User: What chemical problem does a surface of mixed greasy and charged groups pose for a binder? The target is L-rhamnose mutarotase, and the binder is a 77-residue helical minibinder.

Target sequence: MRYAFTTTVKDGKMEEYLHYHDHIWPEVCRGLRAAGVTQLTIFRAPNTSTLFLYVTTAGATDLGEATGPRSRYREDPKCQEWEELMDADFHGGWTALDEVHASDREWVGALR

Starting binder: MEEVIDRVMEIAKKYLSNAQRFILSRVMEKYLKRLEKNGGDLELSMKEIMEEAGNFSRQEMIYFFLFYYLLKKKLKQ

Advisor: The binder must cover nonpolar surface while giving polar groups partners to replace the water they lose. Its second helix lies across target Tyr3, Phe5, Leu63 and Ala96, with salt bridges to target Asp62 and Asp87. Binder Ser57, Gln59 and Glu60 hydrogen-bond to the backbone of the target loop around Trp94. All structures and changes in binding described here are computed predictions, not measurements.

User: What happens when the starting binder takes Glu2Asp, Lys13Arg and Lys33Arg?

Advisor: Predicted affinity is higher, and this becomes the running best. In the first helix, Glu2 only grazes target Arg70, whereas Asp2 forms a salt bridge and a backbone hydrogen bond with it. Neither lysine has a steady partner, but Arg13 pairs with target Glu65, and Arg33, in the second helix, meets target Gln80 and Glu84. Every charge is conserved, so reach and geometry probably matter, though no single mutation can be credited.

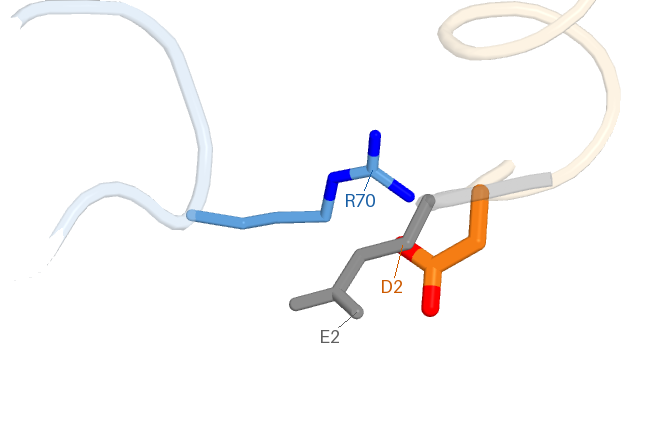
Glu2Asp beside target Arg70, with the old binder laid onto the new pose, the old side chain gray, the new one orange and target residues blue. These views use one predicted model apiece and draw its polar contacts as dashes; the text counts only contacts that most of the models share.

User: What about Arg21Gln, Phe22Lys and Leu32Asp, all in the second helix?

Advisor: The combination is predicted to be strongly deleterious, with no reliable bound structure. In the running best, Arg21 pairs with target Asp62, Phe22 rests on target Phe5, Leu63 and Gly64, and Leu32 touches target Pro69. Removing a salt bridge while putting charges at nonpolar contacts is a plausible cause.

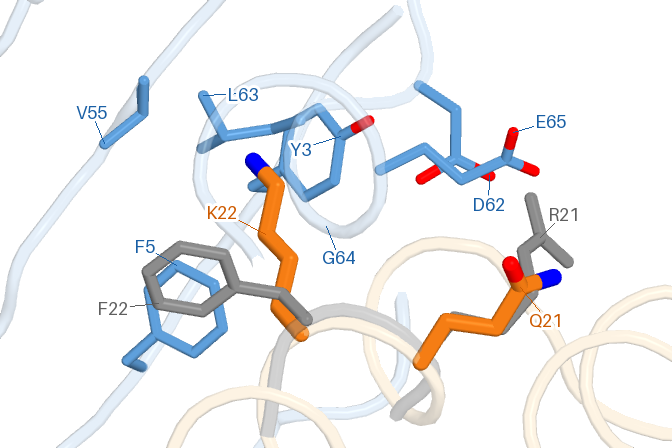
Phe22Lys and Arg21Gln near target Phe5, Asp62 and Leu63, with the variant laid onto the earlier pose.

User: How do Leu32Arg and Glu60Gln fare?

Advisor: Predicted affinity is much lower. Arg32 gives up leucine's contact with target Pro69 and finds no replacement. Gln60, in the fourth helix, keeps glutamate's contacts with target Gly93 and Trp94. The lost nonpolar contact is the more visible suspect, but removing the charge at position 60 may also cost something.

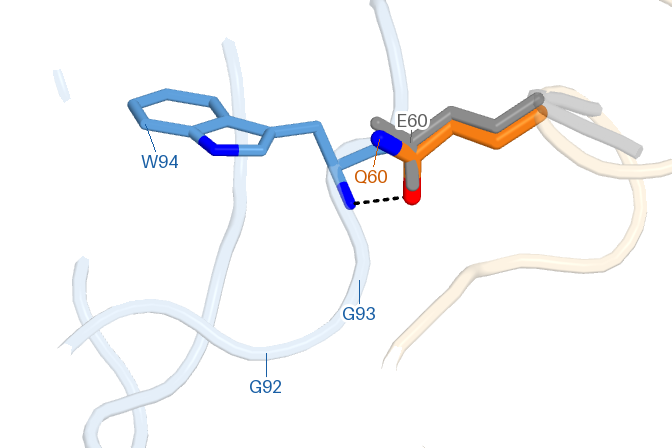
Glu60Gln beside target Gly92, Gly93 and Trp94.

User: And Asn18Pro with Glu29Asn?

Advisor: This step is predicted to be neutral, so the running best stays. Pro18 still lies against target Met1 and Tyr3, though without asparagine's hydrogen bond to the target Arg2 backbone. Proline is often tolerated at the start of a helix, as here. Asn29 keeps target Arg74 but leaves Pro69, which binder Met28 now touches, perhaps compensating.

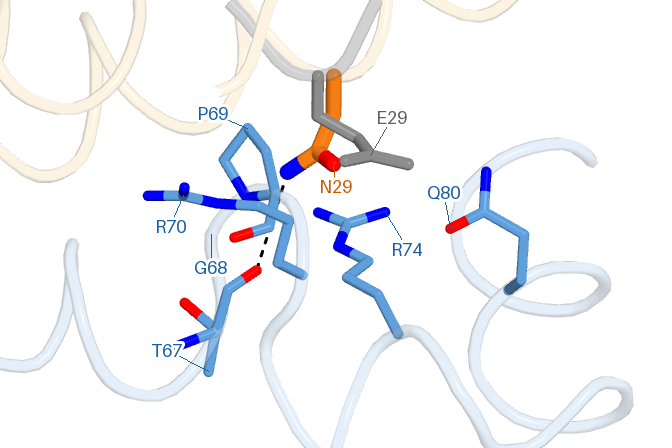
Glu29Asn near target Pro69, Arg74 and Gln80.

User: What do Asp2Leu, Phe22Tyr and Ile23Pro do?

Advisor: They lower predicted affinity sharply, and no dependable pose emerges. Leucine cannot reproduce Asp2's salt bridge to target Arg70. Ile23 normally covers target Phe5, Trp94 and Ala96, and a proline there could distort the helix that carries much of the interface. Tyrosine's own effect beside target Phe5 cannot be separated from these.

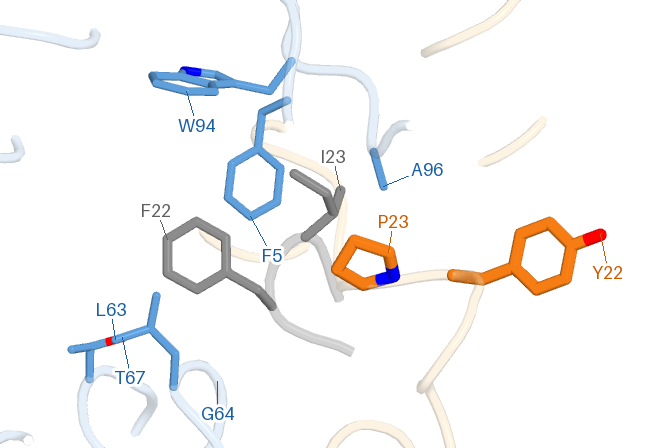
Phe22Tyr and Ile23Pro near target Phe5, Trp94 and Ala96, with the variant laid onto the earlier pose.

User: Suppose the mutations are Asp6Glu, Asn18Thr and Lys30Glu.

Advisor: A strongly deleterious effect is predicted. Glu6 loses Asp6's salt bridge to target Arg70 despite keeping the charge. Lys30 pairs with target Asp87, while Glu30 has no steady contact, as might be expected between two acids. Thr18 stays on target Met1 and Tyr3. The broken charge pairs are the likeliest explanation.

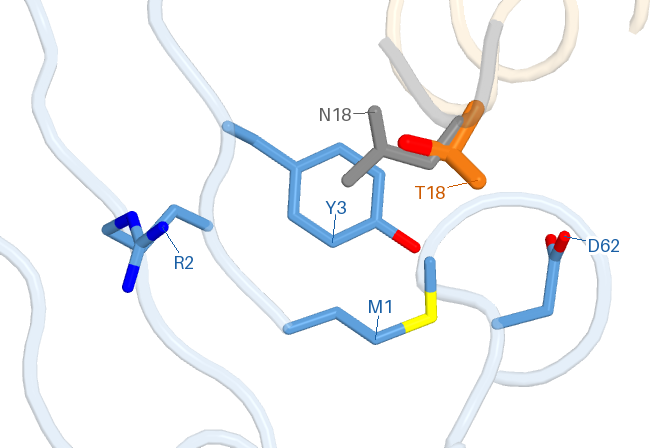
Asn18Thr beside target Met1, Arg2 and Tyr3.

User: What follows from Lys30Ala and Arg33Gln?

Advisor: Predicted affinity is far lower, and the binder shifts on the target. Ala30 cannot pair with target Asp87, and Gln33 merely brushes target Pro69 instead of reaching Gln80 and Glu84. The first helix also loses contacts with target Arg70 and Glu65. This suggests that the two positive side chains help hold the whole binder in position.

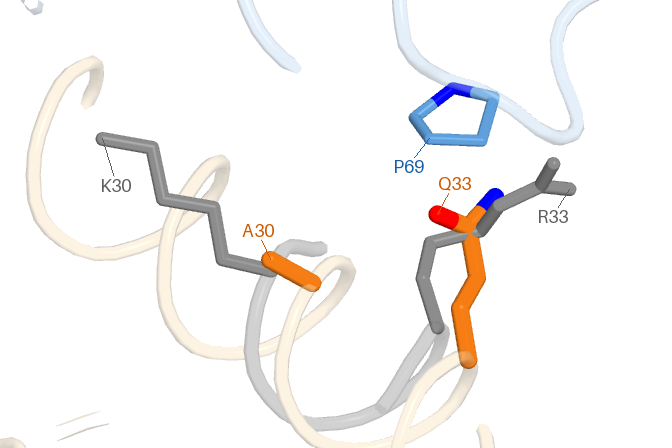
Arg33Gln and Lys30Ala with target Pro69, the old binder laid onto the new pose.

User: How about Arg13Thr with Glu29Arg?

Advisor: The pair is predicted to be deleterious. Arg29 makes more contacts than glutamate, adding hydrogen bonds to target Gln80 and the Thr67 backbone, and a salt bridge to target Glu83. However, Thr13 loses the salt bridge to target Glu65, and binder Met9 leaves that residue too. The gains apparently fail to offset the loosened first helix.

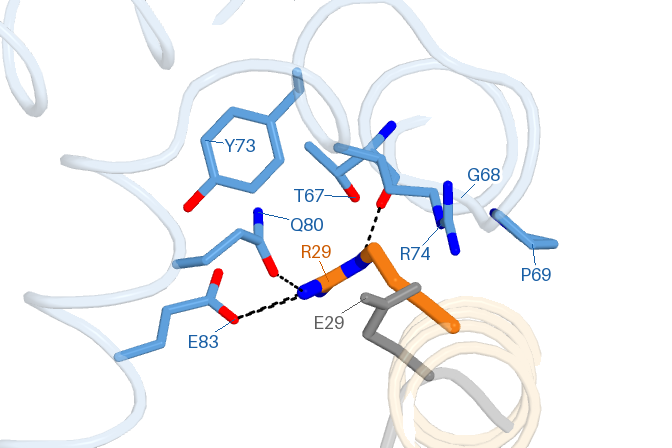
Glu29Arg among target Thr67, Pro69, Arg74, Gln80 and Glu83.

User: What is the effect of Asp2His and Ser57Tyr?

Advisor: Predicted affinity is much lower, with no trustworthy placement of the binder. Histidine removes the negative charge that pairs with target Arg70. Ser57, in a binder loop, sits against target Gly93 and hydrogen-bonds to the Trp94 backbone, a close approach that tyrosine may be too bulky to make. Either mutation could be responsible.

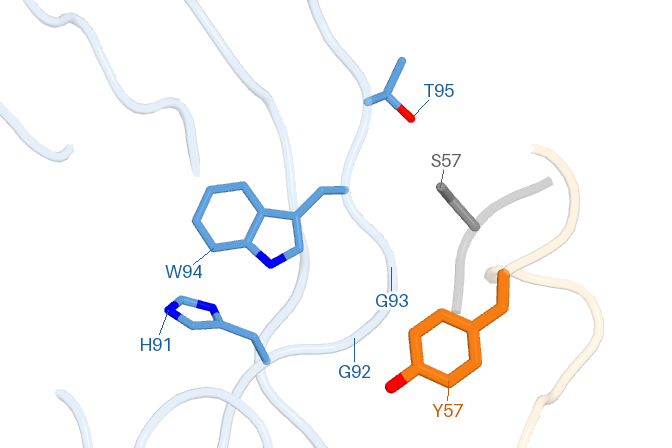
Ser57Tyr beside target Gly93, Trp94 and Thr95.

User: And Phe22Trp together with Ser25Ala?

Advisor: This step is predicted to be beneficial and becomes the running best. Trp22 keeps phenylalanine's contacts with target Phe5, Leu63 and Gly64, and its larger ring also reaches Trp94. Ala25 gives up serine's hydrogen bond to the target Gly64 backbone but stays against that residue. Binder Ile23 gains target Thr95, and Arg33 bonds to the target Arg74 backbone. Fuller packing and alanine's preference for helices could both contribute.

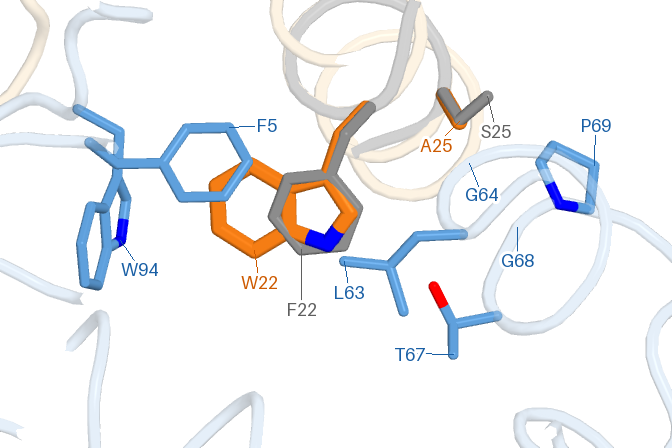
Phe22Trp and Ser25Ala near target Phe5, Leu63, Gly64 and Trp94.

User: On that background, what do Glu29Asn and Phe56His do?

Advisor: Predicted affinity is lower. Asn29 retains target Pro69 and Arg74 and adds a hydrogen bond to the Thr67 backbone. Loop position 56 hardly meets target Gly93 with either ring. These local contacts do not explain the decline, although binder Trp22 does lose target Gly64 and Trp94.

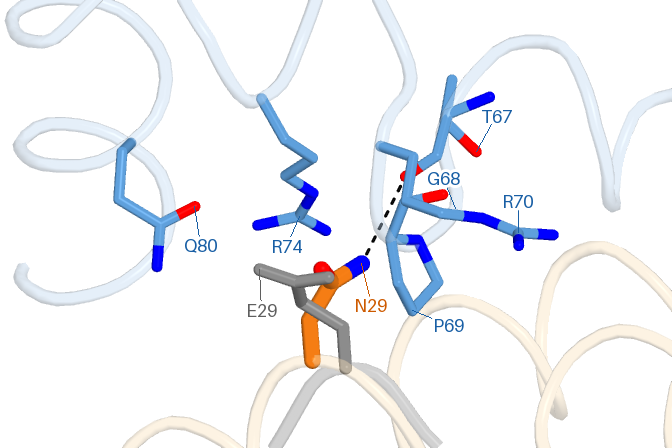
Glu29Asn near target Thr67, Pro69 and Arg74.

User: What about Asn18Phe, Ile23Arg and Ala25Val?

Advisor: Together they are predicted to be highly deleterious, leaving no credible complex. Arginine brings a charge to where Ile23 covers target Phe5 and Ala96. Phenylalanine adds bulk beside target Met1 and Tyr3, as valine does against target Gly64. Burying charge or crowding these close contacts could account for the result.

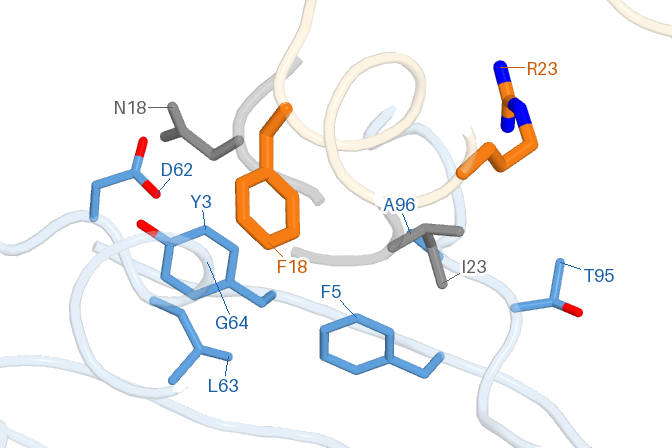
Asn18Phe and Ile23Arg near target Tyr3, Phe5 and Ala96.

User: How does the binder respond to Trp22Tyr, Met28Ile and Glu29Asn?

Advisor: Its predicted affinity is lower. Tyr22 keeps target Phe5, Leu63 and Gly64 but no longer touches Trp94. Ile28 stays on target Pro69, as methionine does, and Asn29 adds a hydrogen bond to target Gln80. Binder Arg33 trades its bond to the target Arg74 backbone for a salt bridge to Glu84. These mixed changes identify no clear cause.

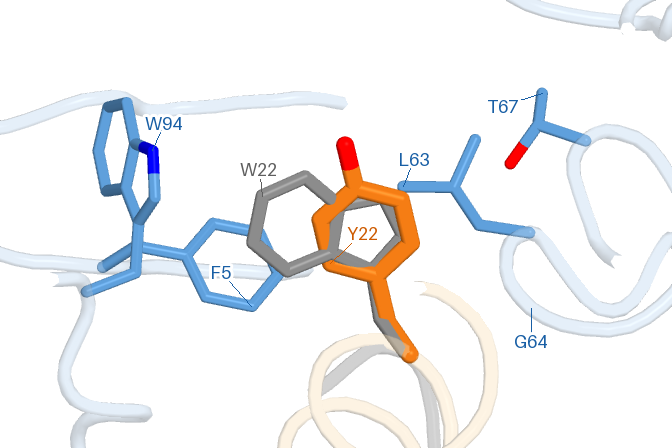
Trp22Tyr near target Phe5, Leu63 and Trp94.

User: What if Trp22Tyr comes with Gly54Glu instead?

Advisor: Predicted affinity is essentially unchanged, and the running best keeps Trp22. Tyr22 again misses target Trp94, while position 54, in the third helix, has no steady target contact before or after. Unless Glu54 compensates indirectly, tyrosine seems an adequate ring here, which points toward the mutations at 28 and 29 in the previous step.

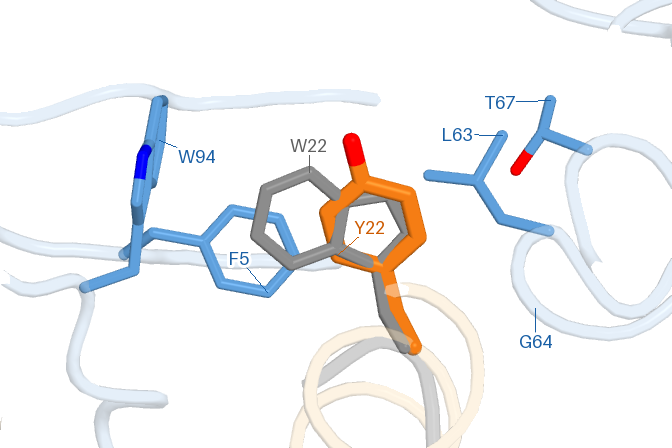
Trp22Tyr with target Phe5, Leu63, Gly64 and Trp94.

User: What comes of Asn18Ile and Arg33Thr?

Advisor: The prediction is strongly deleterious. Ile18 keeps target Tyr3 but exchanges Met1 for Leu63. Thr33 loses arginine's contact with target Gln80 and its hydrogen bond to the Arg74 backbone. Threonine is probably too short to reach them, although the branched side chain at 18 may share responsibility.

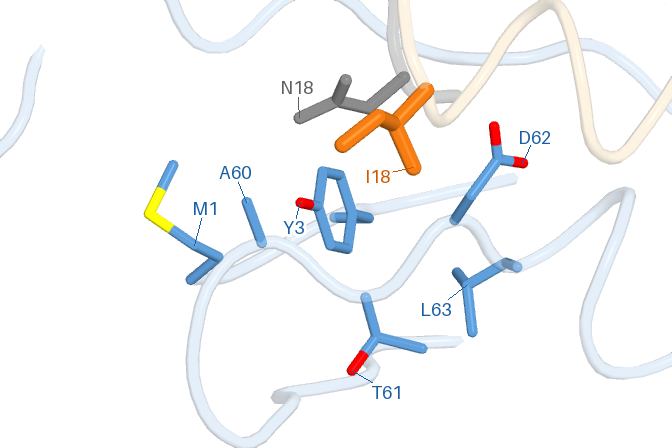
Asn18Ile near target Met1, Tyr3 and Leu63.

User: And Gln20Arg, Arg21Val and Ile23Val?

Advisor: Predicted affinity is far lower, and the pose moves. Arg20 forms a salt bridge to target Asp98, where glutamine only skims Ala96. But Val21 loses the bridge to target Asp62, and the smaller Val23 loses target Thr95. The new charge pair apparently cannot replace these contacts, and it may favor the displaced position.

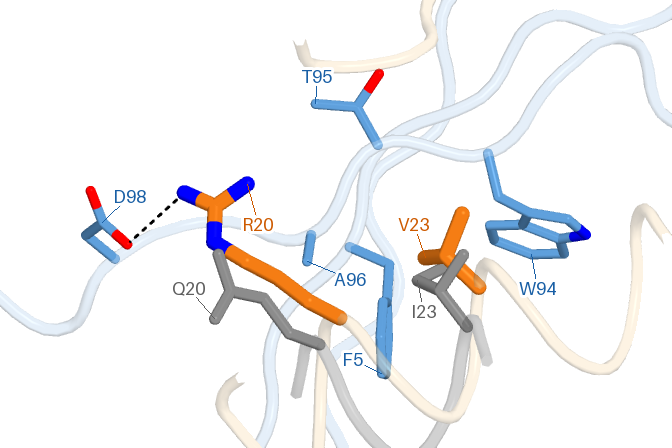
Ile23Val and Gln20Arg near target Phe5, Thr95, Ala96 and Asp98.

User: How do Ala25Asp, Lys30Leu and Arg33Gly turn out?

Advisor: These mutations are predicted to be deleterious. Asp25 replaces alanine's contact with target Gly64 with a negative charge near target Asp62. Leu30 loses target Asp87, and Gly33 loses target Arg74 and Gln80. Binder Asp2 and Asp6 also release target Arg70, which pairs with binder Glu29 instead. Repulsion and lost anchoring plausibly combine.

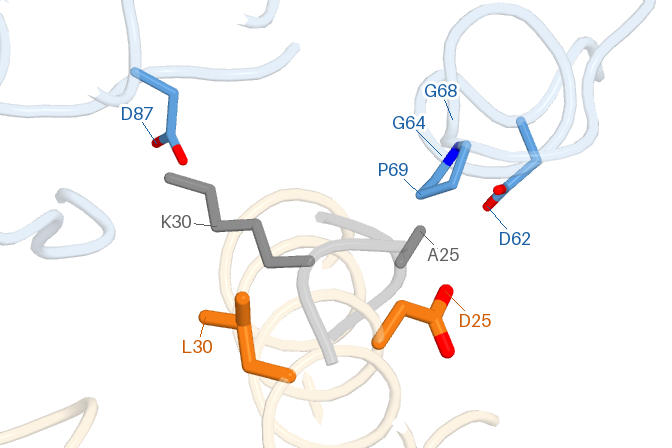
Ala25Asp and Lys30Leu with target Asp62, Gly64 and Asp87.

User: What about Asp6Ser and Ala19Leu?

Advisor: Predicted affinity is much lower. Ser6 loses the salt bridge to target Arg70. Leu19 adds target Tyr3 and Ala4 to alanine's contacts with Phe5 and Ala96, but binder Ile23 comes off target Phe5, and Arg33 loses target Arg74 and Gln80. Leucine may wedge the helix away, though the missing aspartate could matter as much.

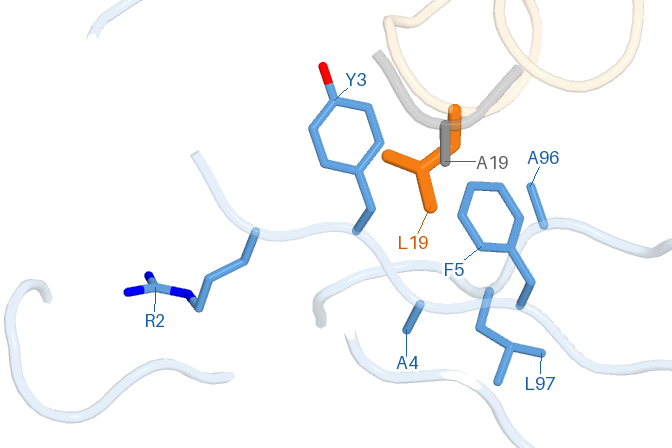
Ala19Leu beside target Tyr3, Ala4, Phe5 and Ala96.

User: Which design is best overall, and what does this target want?

Advisor: The best carries Glu2Asp, Lys13Arg, Phe22Trp, Ser25Ala and Lys33Arg. Its predicted affinity is higher than the starting binder's, and its interface is modelled with confidence.

Final binder: MDEVIDRVMEIARKYLSNAQRWILARVMEKYLRRLEKNGGDLELSMKEIMEEAGNFSRQEMIYFFLFYYLLKKKLKQ

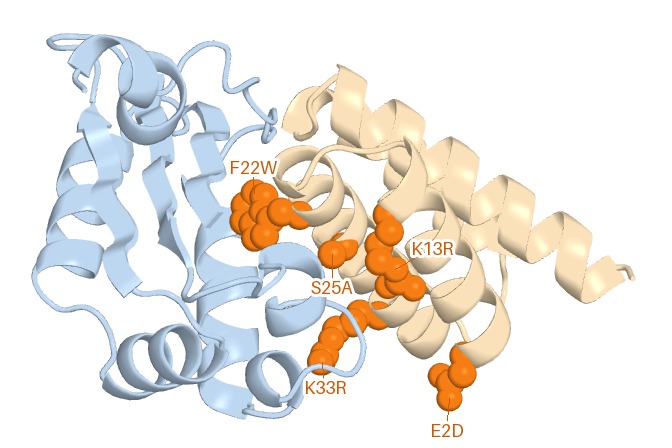
The final complex, with the target pale blue, the binder pale orange and side chains that differ from the start as orange spheres.

Because the mutations come in groups, preferences at single positions remain inferences. The predictions favor a nonpolar center, with an aromatic ring at binder position 22 and isoleucine at 23 over target Phe5, and small residues at 19 and 25. Leu32 covers target Pro69, while Ser57, Gln59 and Glu60 bond to the backbone at target Trp94 and Ala96.

Around that center, they favor matched charges: binder Asp2 and Asp6 for target Arg70, Arg13 for target Glu65, Arg21 for target Asp62, and Lys30 for target Asp87. A long arginine at 33 reaches target Arg74 and Gln80.

They disfavor charges at the nonpolar contacts, acids facing target acids, proline within the central helix, extra bulk where the binder approaches closely, and new contacts gained at the expense of these salt bridges.